# Reading the interface of a YigI minibinder

The target is the medium/long-chain acyl-CoA thioesterase YigI from Bacillales.

Target sequence: MAIDRAALLKLLNSPRYHQFLDLELEELGEDSIKLRLPFKEDFLGDEAGTYIHGGIIASLIDIAGDFALITSFGRGLPTIDLRIDYLRPALKEDLIASAVVVKKGRTLGISDITITNEAGQKIAIGRGLYSTAAPKGNH

Starting binder sequence: QREERIQETLKKIKETEEELRDLRKQTGLAQFNEAADDDGPIGIAAVAASEAQKSTPENKALFAQIEELRAYLRALRAILYALRRQ

Co-folded model of the target and the binder:
Amino acid sequence: MAIDRAALLKLLNSPRYHQFLDLELEELGEDSIKLRLPFKEDFLGDEAGTYIHGGIIASLIDIAGDFALITSFGRGLPTIDLRIDYLRPALKEDLIASAVVVKKGRTLGISDITITNEAGQKIAIGRGLYSTAAPKGNH
Amino acid sequence: QREERIQETLKKIKETEEELRDLRKQTGLAQFNEAADDDGPIGIAAVAASEAQKSTPENKALFAQIEELRAYLRALRAILYALRRQ
């Protein structure tokens, strides 16, 4: 890996948005990562308070896909595109994101992501495209 | 000193997440239960079994410990955030 676990945890826990999500690192592998999103009421997206907002699920997909690649690149990578299929409603429950790297190119990185609940049901699947191009500096 | 406190906090976060993972494994809830992904009667039964397992006295005690560690983890993240803003 290009980055150790302590450095990855620092990156994962630095943004305020990630701290709002309370993300937990469950597994870290070569070209893979598993994150847990512990449920909290702030994630509910409907007036009745039944379902986790699709935007929360999209955020989890985006972060997991990005961080699966960060182990190889050692830095946050800008998102180019996300493609998401929502398969089941997410109830008041913890969600688990499993991301695997599909491609590590010089300009493009691709990750596949699966979101499951604790029972093992698939909630959503996604694919993230991230820029791996070297930073251009301050232009 | 500040960088040393950041590294100490990151170590505690890692240790707490490892402990949470171990406690969750002890609950016996399947992470990749393919039967639960079925929408038919087998899937319904698998989901019901998972819910029943959550209600055992052993798992209720584990969930209480999990919630205490989650609160501790939130506090560690707040400390980390404060250290980086100094």
């Amino acid at each position: 890996m290009a980055i150790d676990r302590a450095a990855l945890l620092k990156l994962l826990n630095s943004p305020r948005y990630h701290q709002f999500l309370d993300l937990e690192l469950e597994e870290l592998g070569e070209d893979s990562i598993k994150l847990r999103l512990p449920f909290k009421e702030d994630f509910l997206g409907d007036e009745a308070g039944t379902y986790i907002h699709g935007g929360i699920i999209a955020s989890l997909i985006d972060i997991a896909g990005d961080f699966a690649l960060i182990t190889s690149f050692g830095r946050g990578l800008p998102t180019i595109d996300l493609r998401i299929d929502y398969l089941r409603p997410a109830l008041k429950e913890d969600l688990i994101a499993s991301a695997v790297v599909v491609k590590k190119g010089r300009t493009l990185g691709i990750s596949d992501i699966t979101i499951t609940n604790e029972a093992g049901q698939k909630i959503a699947i996604g694919r993230g495209l991230y820029s791996t191009a070297a930073p251009k500096g301050n232009h | 000193q500040r960088e040393e406190r950041i590294q100490e906090t990151l170590k505690k976060i890692k240790e707490t997440e490892e402990e949470l993972r171990d406690l969750r494994k002890q609950t016996g809830l399947a992470q990749f239960n393919e039967a639960a992904d079925d929408d038919g009667p087998i899937g319904i039964a698998a989901v019901a079994a998972s819910e029943a397992q959550k209600s055992t006295p052993e798992n209720k005690a584990l969930f209480a410990q999990i919630e205490e560690l989650r609160a501790y983890l939130r506090a560690l993240r707040a400390i980390l955030y404060a250290l980086r803003r100094q």

Every structure here is predicted, and every change in binding is computed from those structures rather than measured.

## Contacts from binder helices 1, 2 and 4

What happens when R24M replaces an arginine with methionine in binder helix 1? Predicted affinity decreases sharply. The arginine forms salt bridges with target E24, E26 and D94, while lying against the like-charged target R36. The variant cannot be placed reliably, but losing a positive charge at this acidic patch is a likely cause. The starting design remains the baseline, the best design so far.

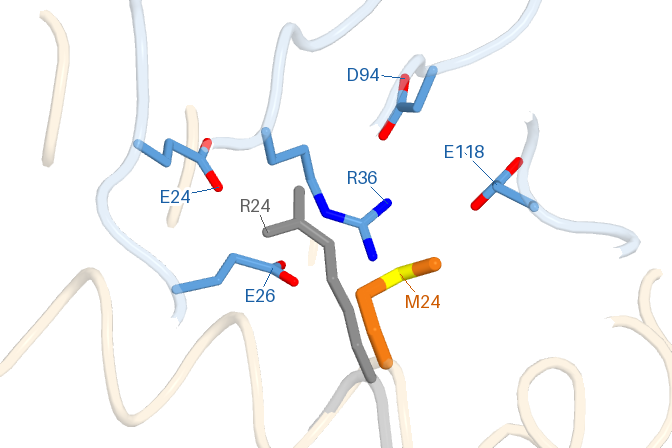
R24M laid onto the earlier pose near target E24, E26, R36 and D94, with the old side chain gray, the new one orange and target residues blue. Only one of the repeated predictions is pictured each time, with dashes for its possible hydrogen bonds; a bond that most other predictions lack is treated as absent in the text.

How does Y81W, which enlarges an aromatic ring in binder helix 4, fare? It is predicted to weaken binding greatly. The tyrosine hydrogen-bonds to target R16 and rests against both R16 and Q19. Tryptophan lacks the hydroxyl and needs more room, either of which could matter, although its pose is uncertain. The baseline keeps tyrosine.

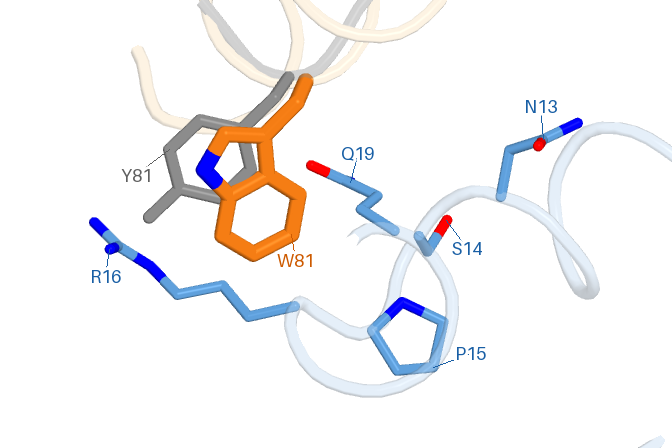
Y81W laid onto the earlier pose, beside target N13, R16 and Q19.

What does A36T do in binder helix 2? It brings a large decrease in predicted affinity and is dropped. The alanine's methyl group sits against A119 in a target loop. No dependable pose emerges for threonine, but its branched side chain may crowd that loop, and it is generally less suited to a helix.

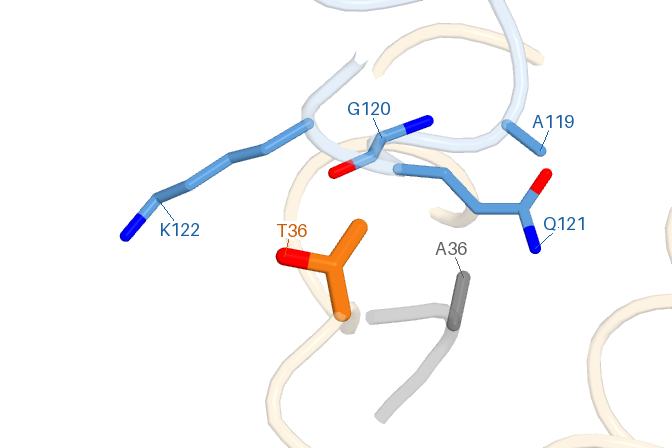
A36T laid onto the earlier pose, next to target A119, G120, Q121 and K122.

What if L10E puts an acid in binder helix 1? Predicted affinity decreases, so leucine stays. It nestles against target L9 and K10, both of which offer hydrocarbon surface. Glutamate could in principle pair with the lysine's charged tip, but the result suggests that nonpolar contact matters more. The variant's placement is too uncertain to confirm this.

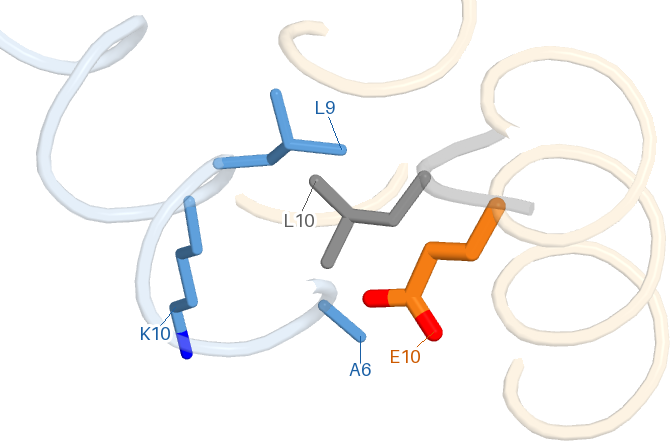
L10E beside target A6, L9 and K10.

How does binder helix 2 respond to N33W? This design is predicted to weaken binding substantially, leaving the baseline unchanged. The asparagine only grazes target A119 and G120, so lost contacts explain little. The bulky tryptophan may not fit beside the loop, a tentative reading because the model finds no trustworthy arrangement for the complex.

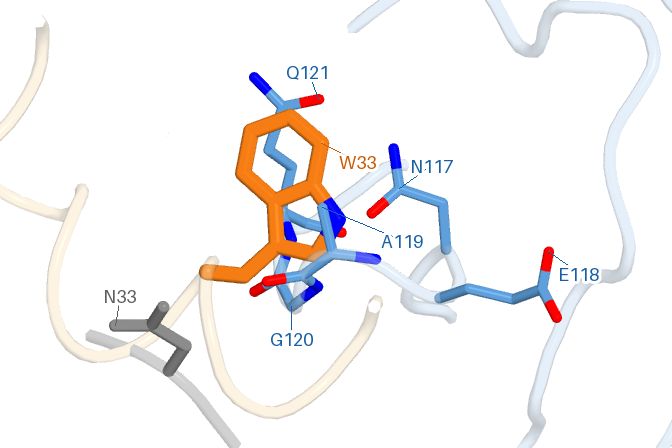
N33W laid onto the earlier pose, near the target stretch from N117 to Q121.

## Binder helix 4 around target N13

What follows when R77K trades one positive side chain for another in binder helix 4? Predicted affinity increases, and this design becomes the baseline. Arginine hydrogen-bonds to target N13 and the backbones of D22 and L23. Lysine still touches N13 and bonds to the L23 backbone, but now forms a salt bridge with D22. Its shorter side chain may put the charge in a better place to meet that acid.

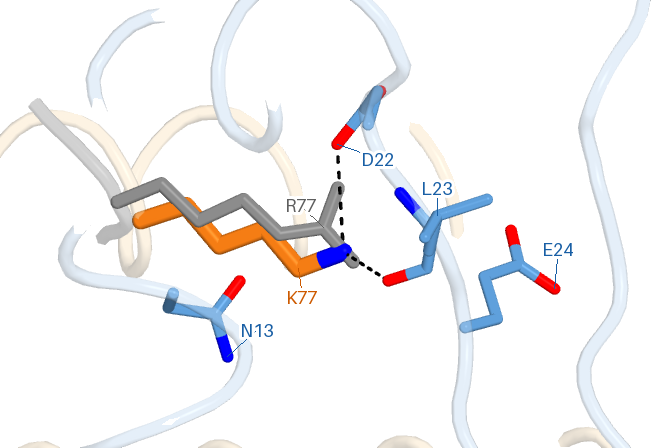
R77K among target N13, D22, L23 and E24.

Two turns along the same helix, what is the effect of R84L? It is predicted to strengthen binding greatly and is carried forward. In the baseline, the arginine leans on target S14, whereas leucine lies against target K10 and N13. Replacing a positive charge near that lysine with a nonpolar surface plausibly helps.

Other contacts shift and may contribute. Binder I6 meets target K10, and binder Y81 touches target N13 and hydrogen-bonds to D22. Binder I13 and R21 lose contacts with target L9 and E26, respectively, while binder R70 no longer sits close to the like-charged target R36.

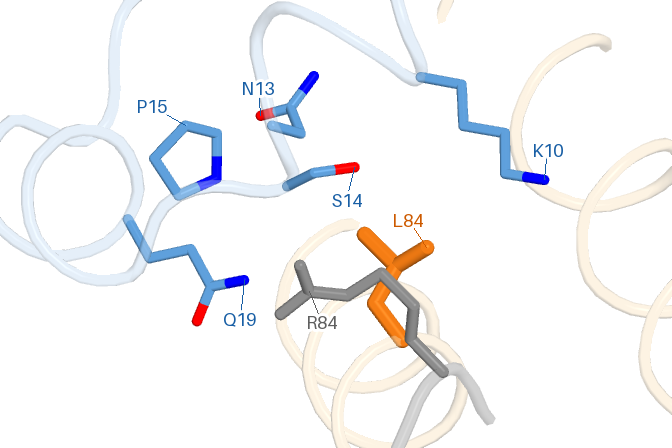
R84L near target K10, N13 and S14.

## The target's A119 loop and R5

What comes of S50Y in binder helix 3? Predicted affinity increases, and tyrosine joins the baseline. Serine has no consistent contact with the target, while the larger ring reaches target E118 and A119. Binder N33 also gains a hydrogen bond to the A119 backbone, suggesting that helices 2 and 3 now hold this loop together.

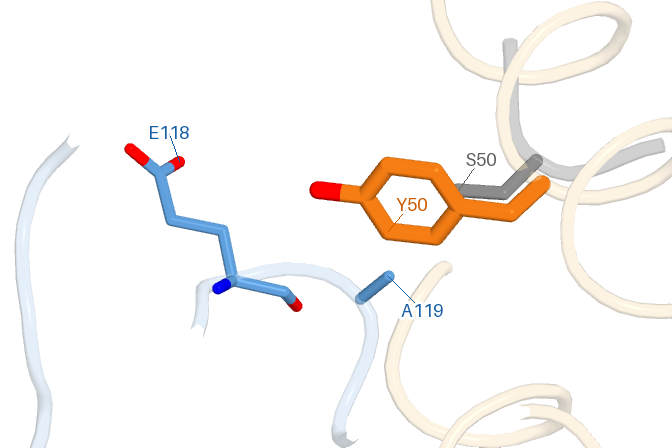
S50Y beside target E118 and A119.

What happens when K14G removes a side chain from binder helix 1? The mutation is predicted to strengthen binding and is kept. Lysine lies against target R5, another positive residue, whereas glycine only brushes R5 and L9. Binder E18 now forms a salt bridge with R5. Clearing the lysine probably allows this pairing, enough to offset glycine's usual cost in a helix.

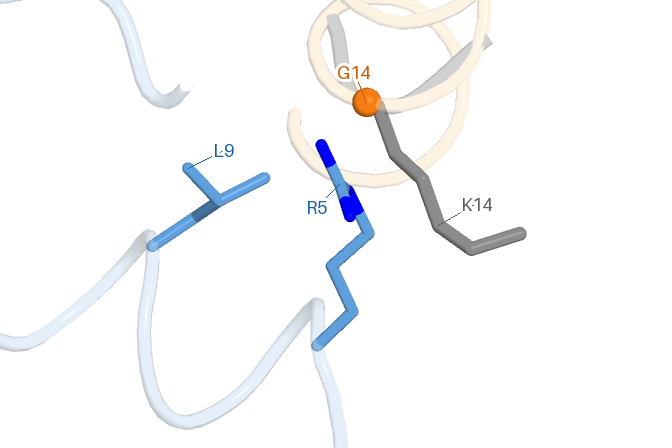
K14G near target R5 and L9.

Back in binder helix 2, how does N33Y compare with the baseline? Predicted affinity is about the same, and asparagine stays. Tyrosine contacts target A119 and G120 but gives up the hydrogen bond to the A119 backbone, and binder A36 loses its own contact with A119. These changes may cancel. The site evidently has room for some rings, although tryptophan fares poorly in an earlier background.

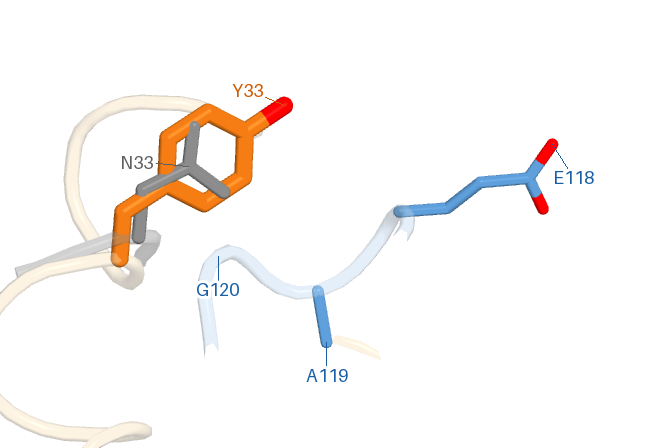
N33Y next to target E118, A119 and G120.

## Binder helix 4 and the loop after helix 2

What does L80G do in binder helix 4? Predicted affinity decreases, so the baseline retains leucine. That side chain covers target N13, while glycine makes no lasting contact. Binder L84 gains contact with N13, and binder R21 shifts from target E27 to E26, apparently without compensating. Both lost packing and a more flexible helix could contribute.

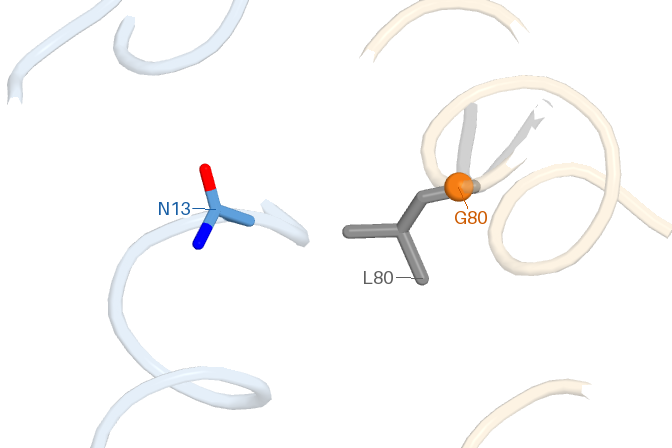
L80G beside target N13.

What if L73R adds a positive charge to the same helix? Predicted binding is essentially unchanged, and the mutation is not kept. Arginine preserves leucine's contact with target E24, adding a salt bridge to D22 and hydrogen bonds to the D22 and L23 backbones. Binder K77 also gains a hydrogen bond to target N13. The contacts alone do not explain the tie, though the cost of pulling polar groups out of water may offset them.

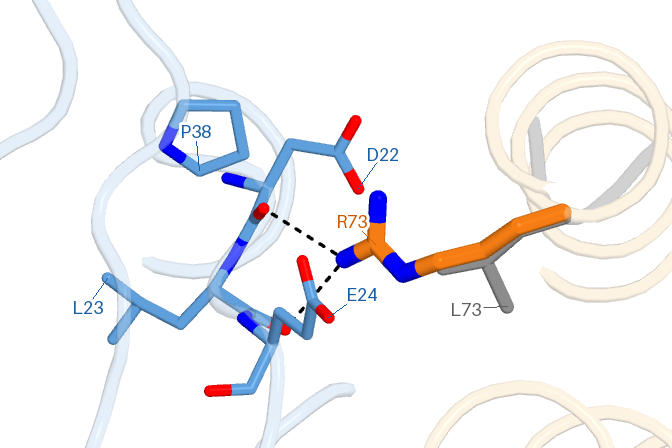
L73R near target D22, L23, E24 and P38.

How does G40D, in the binder loop after helix 2, turn out? It is predicted to weaken binding, and glycine stays. Neither residue touches the target consistently, so the effect seems indirect. Binder V47 gains contact with target Q121, while binder N33 loses its hydrogen bond to target A119. Aspartate may restrict a loop shape that glycine permits.

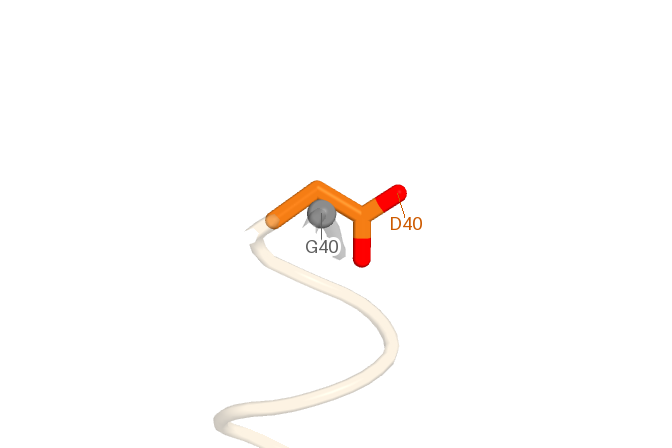
G40D, with no target residue close enough to be drawn.

## Binder helices 1 and 2

What is the result of E18W in binder helix 1? Predicted affinity holds roughly level, and the baseline stands. Glutamate touches target R5 and forms a salt bridge with it, while tryptophan finds no regular partner. The contacts do not explain this tolerance, and it cautions against crediting that bridge alone for the effect of K14G.

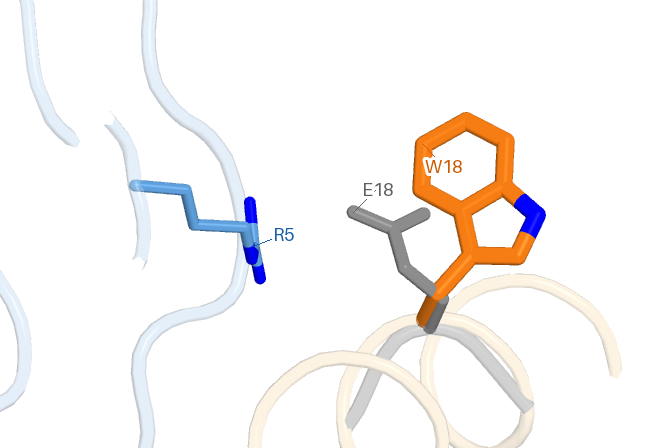
E18W near target R5.

What do Q1G, at the binder's N-terminus, and R21V, in helix 1, do together? Predicted affinity increases, and both enter the baseline. Position 1 has no persistent target contact in either form. At position 21, arginine's contact and salt bridge with target E27 give way to valine resting against target E26. A compact side chain may sit better here, but neither mutation is tested alone, so the gain belongs to the pair.

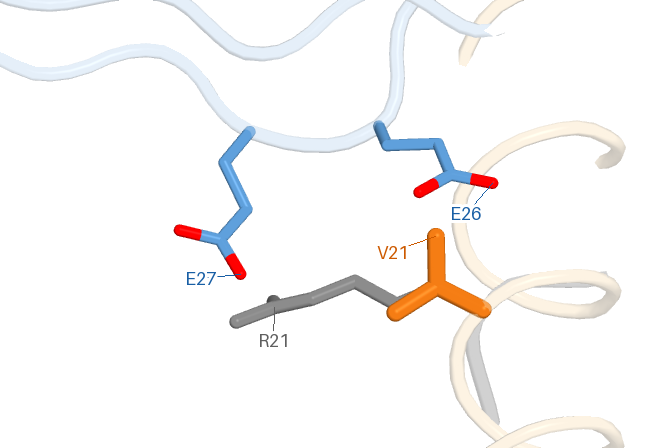
R21V beside target E26 and E27.

How does the binder respond to A36P in helix 2 combined with Y50A in helix 3? Predicted affinity decreases steeply, and neither is kept. Proline loses alanine's contact with target A119 and its backbone hydrogen bond to Q121. At position 50, alanine loses tyrosine's contacts with target E118 and A119, including a hydrogen bond to the E118 backbone.

Nearby, binder D37 loses its backbone hydrogen bond to target R88 and its salt bridge with K122, while binder N33 switches its hydrogen bond from target A119 to G120. Proline may distort helix 2, but its effect cannot be separated from the loss of the ring.

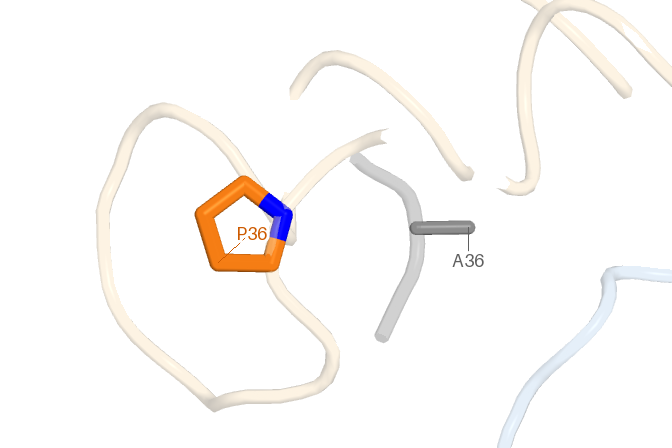
A36P with the old binder laid onto the new pose and no target residue close enough to be drawn.

What does I13M change in binder helix 1? Predicted affinity hardly moves, so isoleucine remains. It only skims target L9, and methionine makes similarly light contact with L9 and N13. Binder E17, Y81 and R85 lose packing against target E24, N13 and R16, respectively, with no evident net cost. Either nonpolar side chain seems acceptable here.

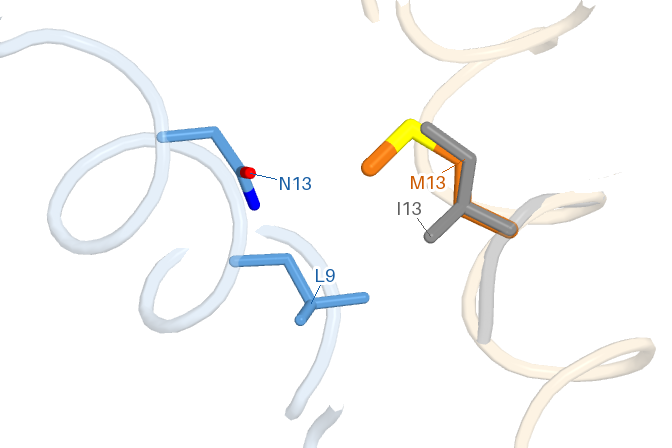
I13M near target L9 and N13.

What happens when A36L and D37V are combined in binder helix 2? They are predicted to weaken binding greatly, and the baseline holds. Leucine still touches target A119 but loses the backbone hydrogen bond to Q121. Valine retains contact with Q121 while giving up aspartate's salt bridges and hydrogen bonds with target R88 and K122.

Binder N33, D39 and Y50 also lose interactions with target A119, R88 and E118, respectively. Removing an acid from this basic patch and crowding position 36 are both plausible causes, and this design cannot distinguish them.

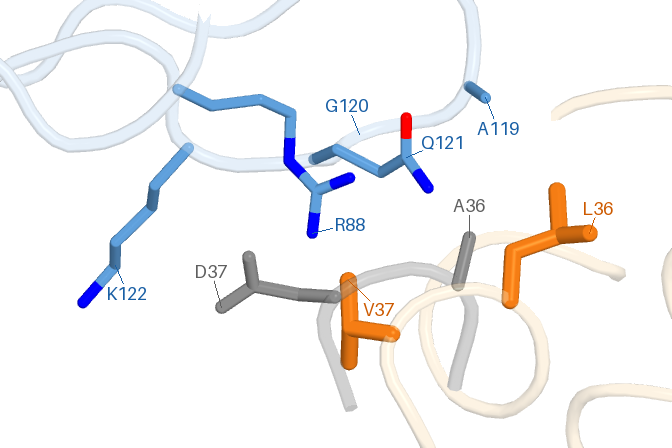
D37V and A36L near target R88, A119, Q121 and K122.

## The whole interface

The best design overall carries Q1G, K14G, R21V, S50Y, R77K and R84L. Its interface is modelled with confidence, and its predicted binding is much stronger than the start's.

Final binder sequence: GREERIQETLKKIGETEEELVDLRKQTGLAQFNEAADDDGPIGIAAVAAYEAQKSTPENKALFAQIEELRAYLRALKAILYALLRQ

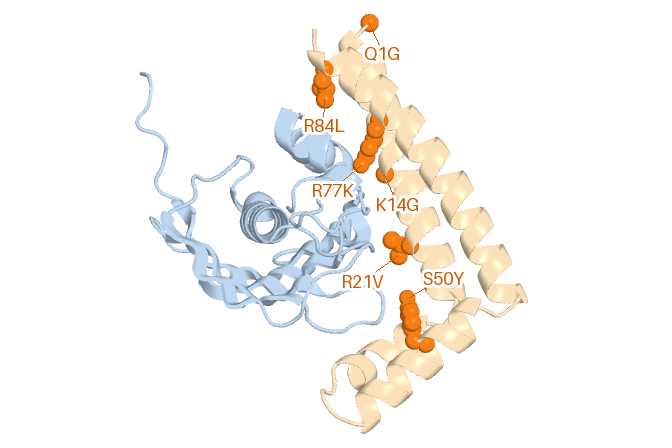
The final complex, with the target pale blue, the binder pale orange and side chains that differ from the start as orange spheres.

The predictions favor charges matched to each patch of YigI. Binder R24 faces the acidic strand around target E26, and K77 pairs with target D22. Binder D37 and D39 meet target R88, with D37 also reaching K122, although neither acid is tested alone. Near target R5 and K10, the predictions favor dropping the positive side chains at binder positions 14 and 84.

Along the target helix bearing L9, K10 and N13, they favor leucine at binder positions 10, 80 and 84, though L84 has no steady contact in the final model. Tyrosine is preferred at 81, and at 50, where it reaches the target's A119 loop alongside the small binder A36.

The predictions disfavor tryptophan at binder positions 33 and 81, acids at 10 and 40, methionine at 24, threonine at 36 and glycine at 80. Positions 13, 18 and 73 tolerate the substitutions tried, so gaining or losing a contact does not always change predicted affinity.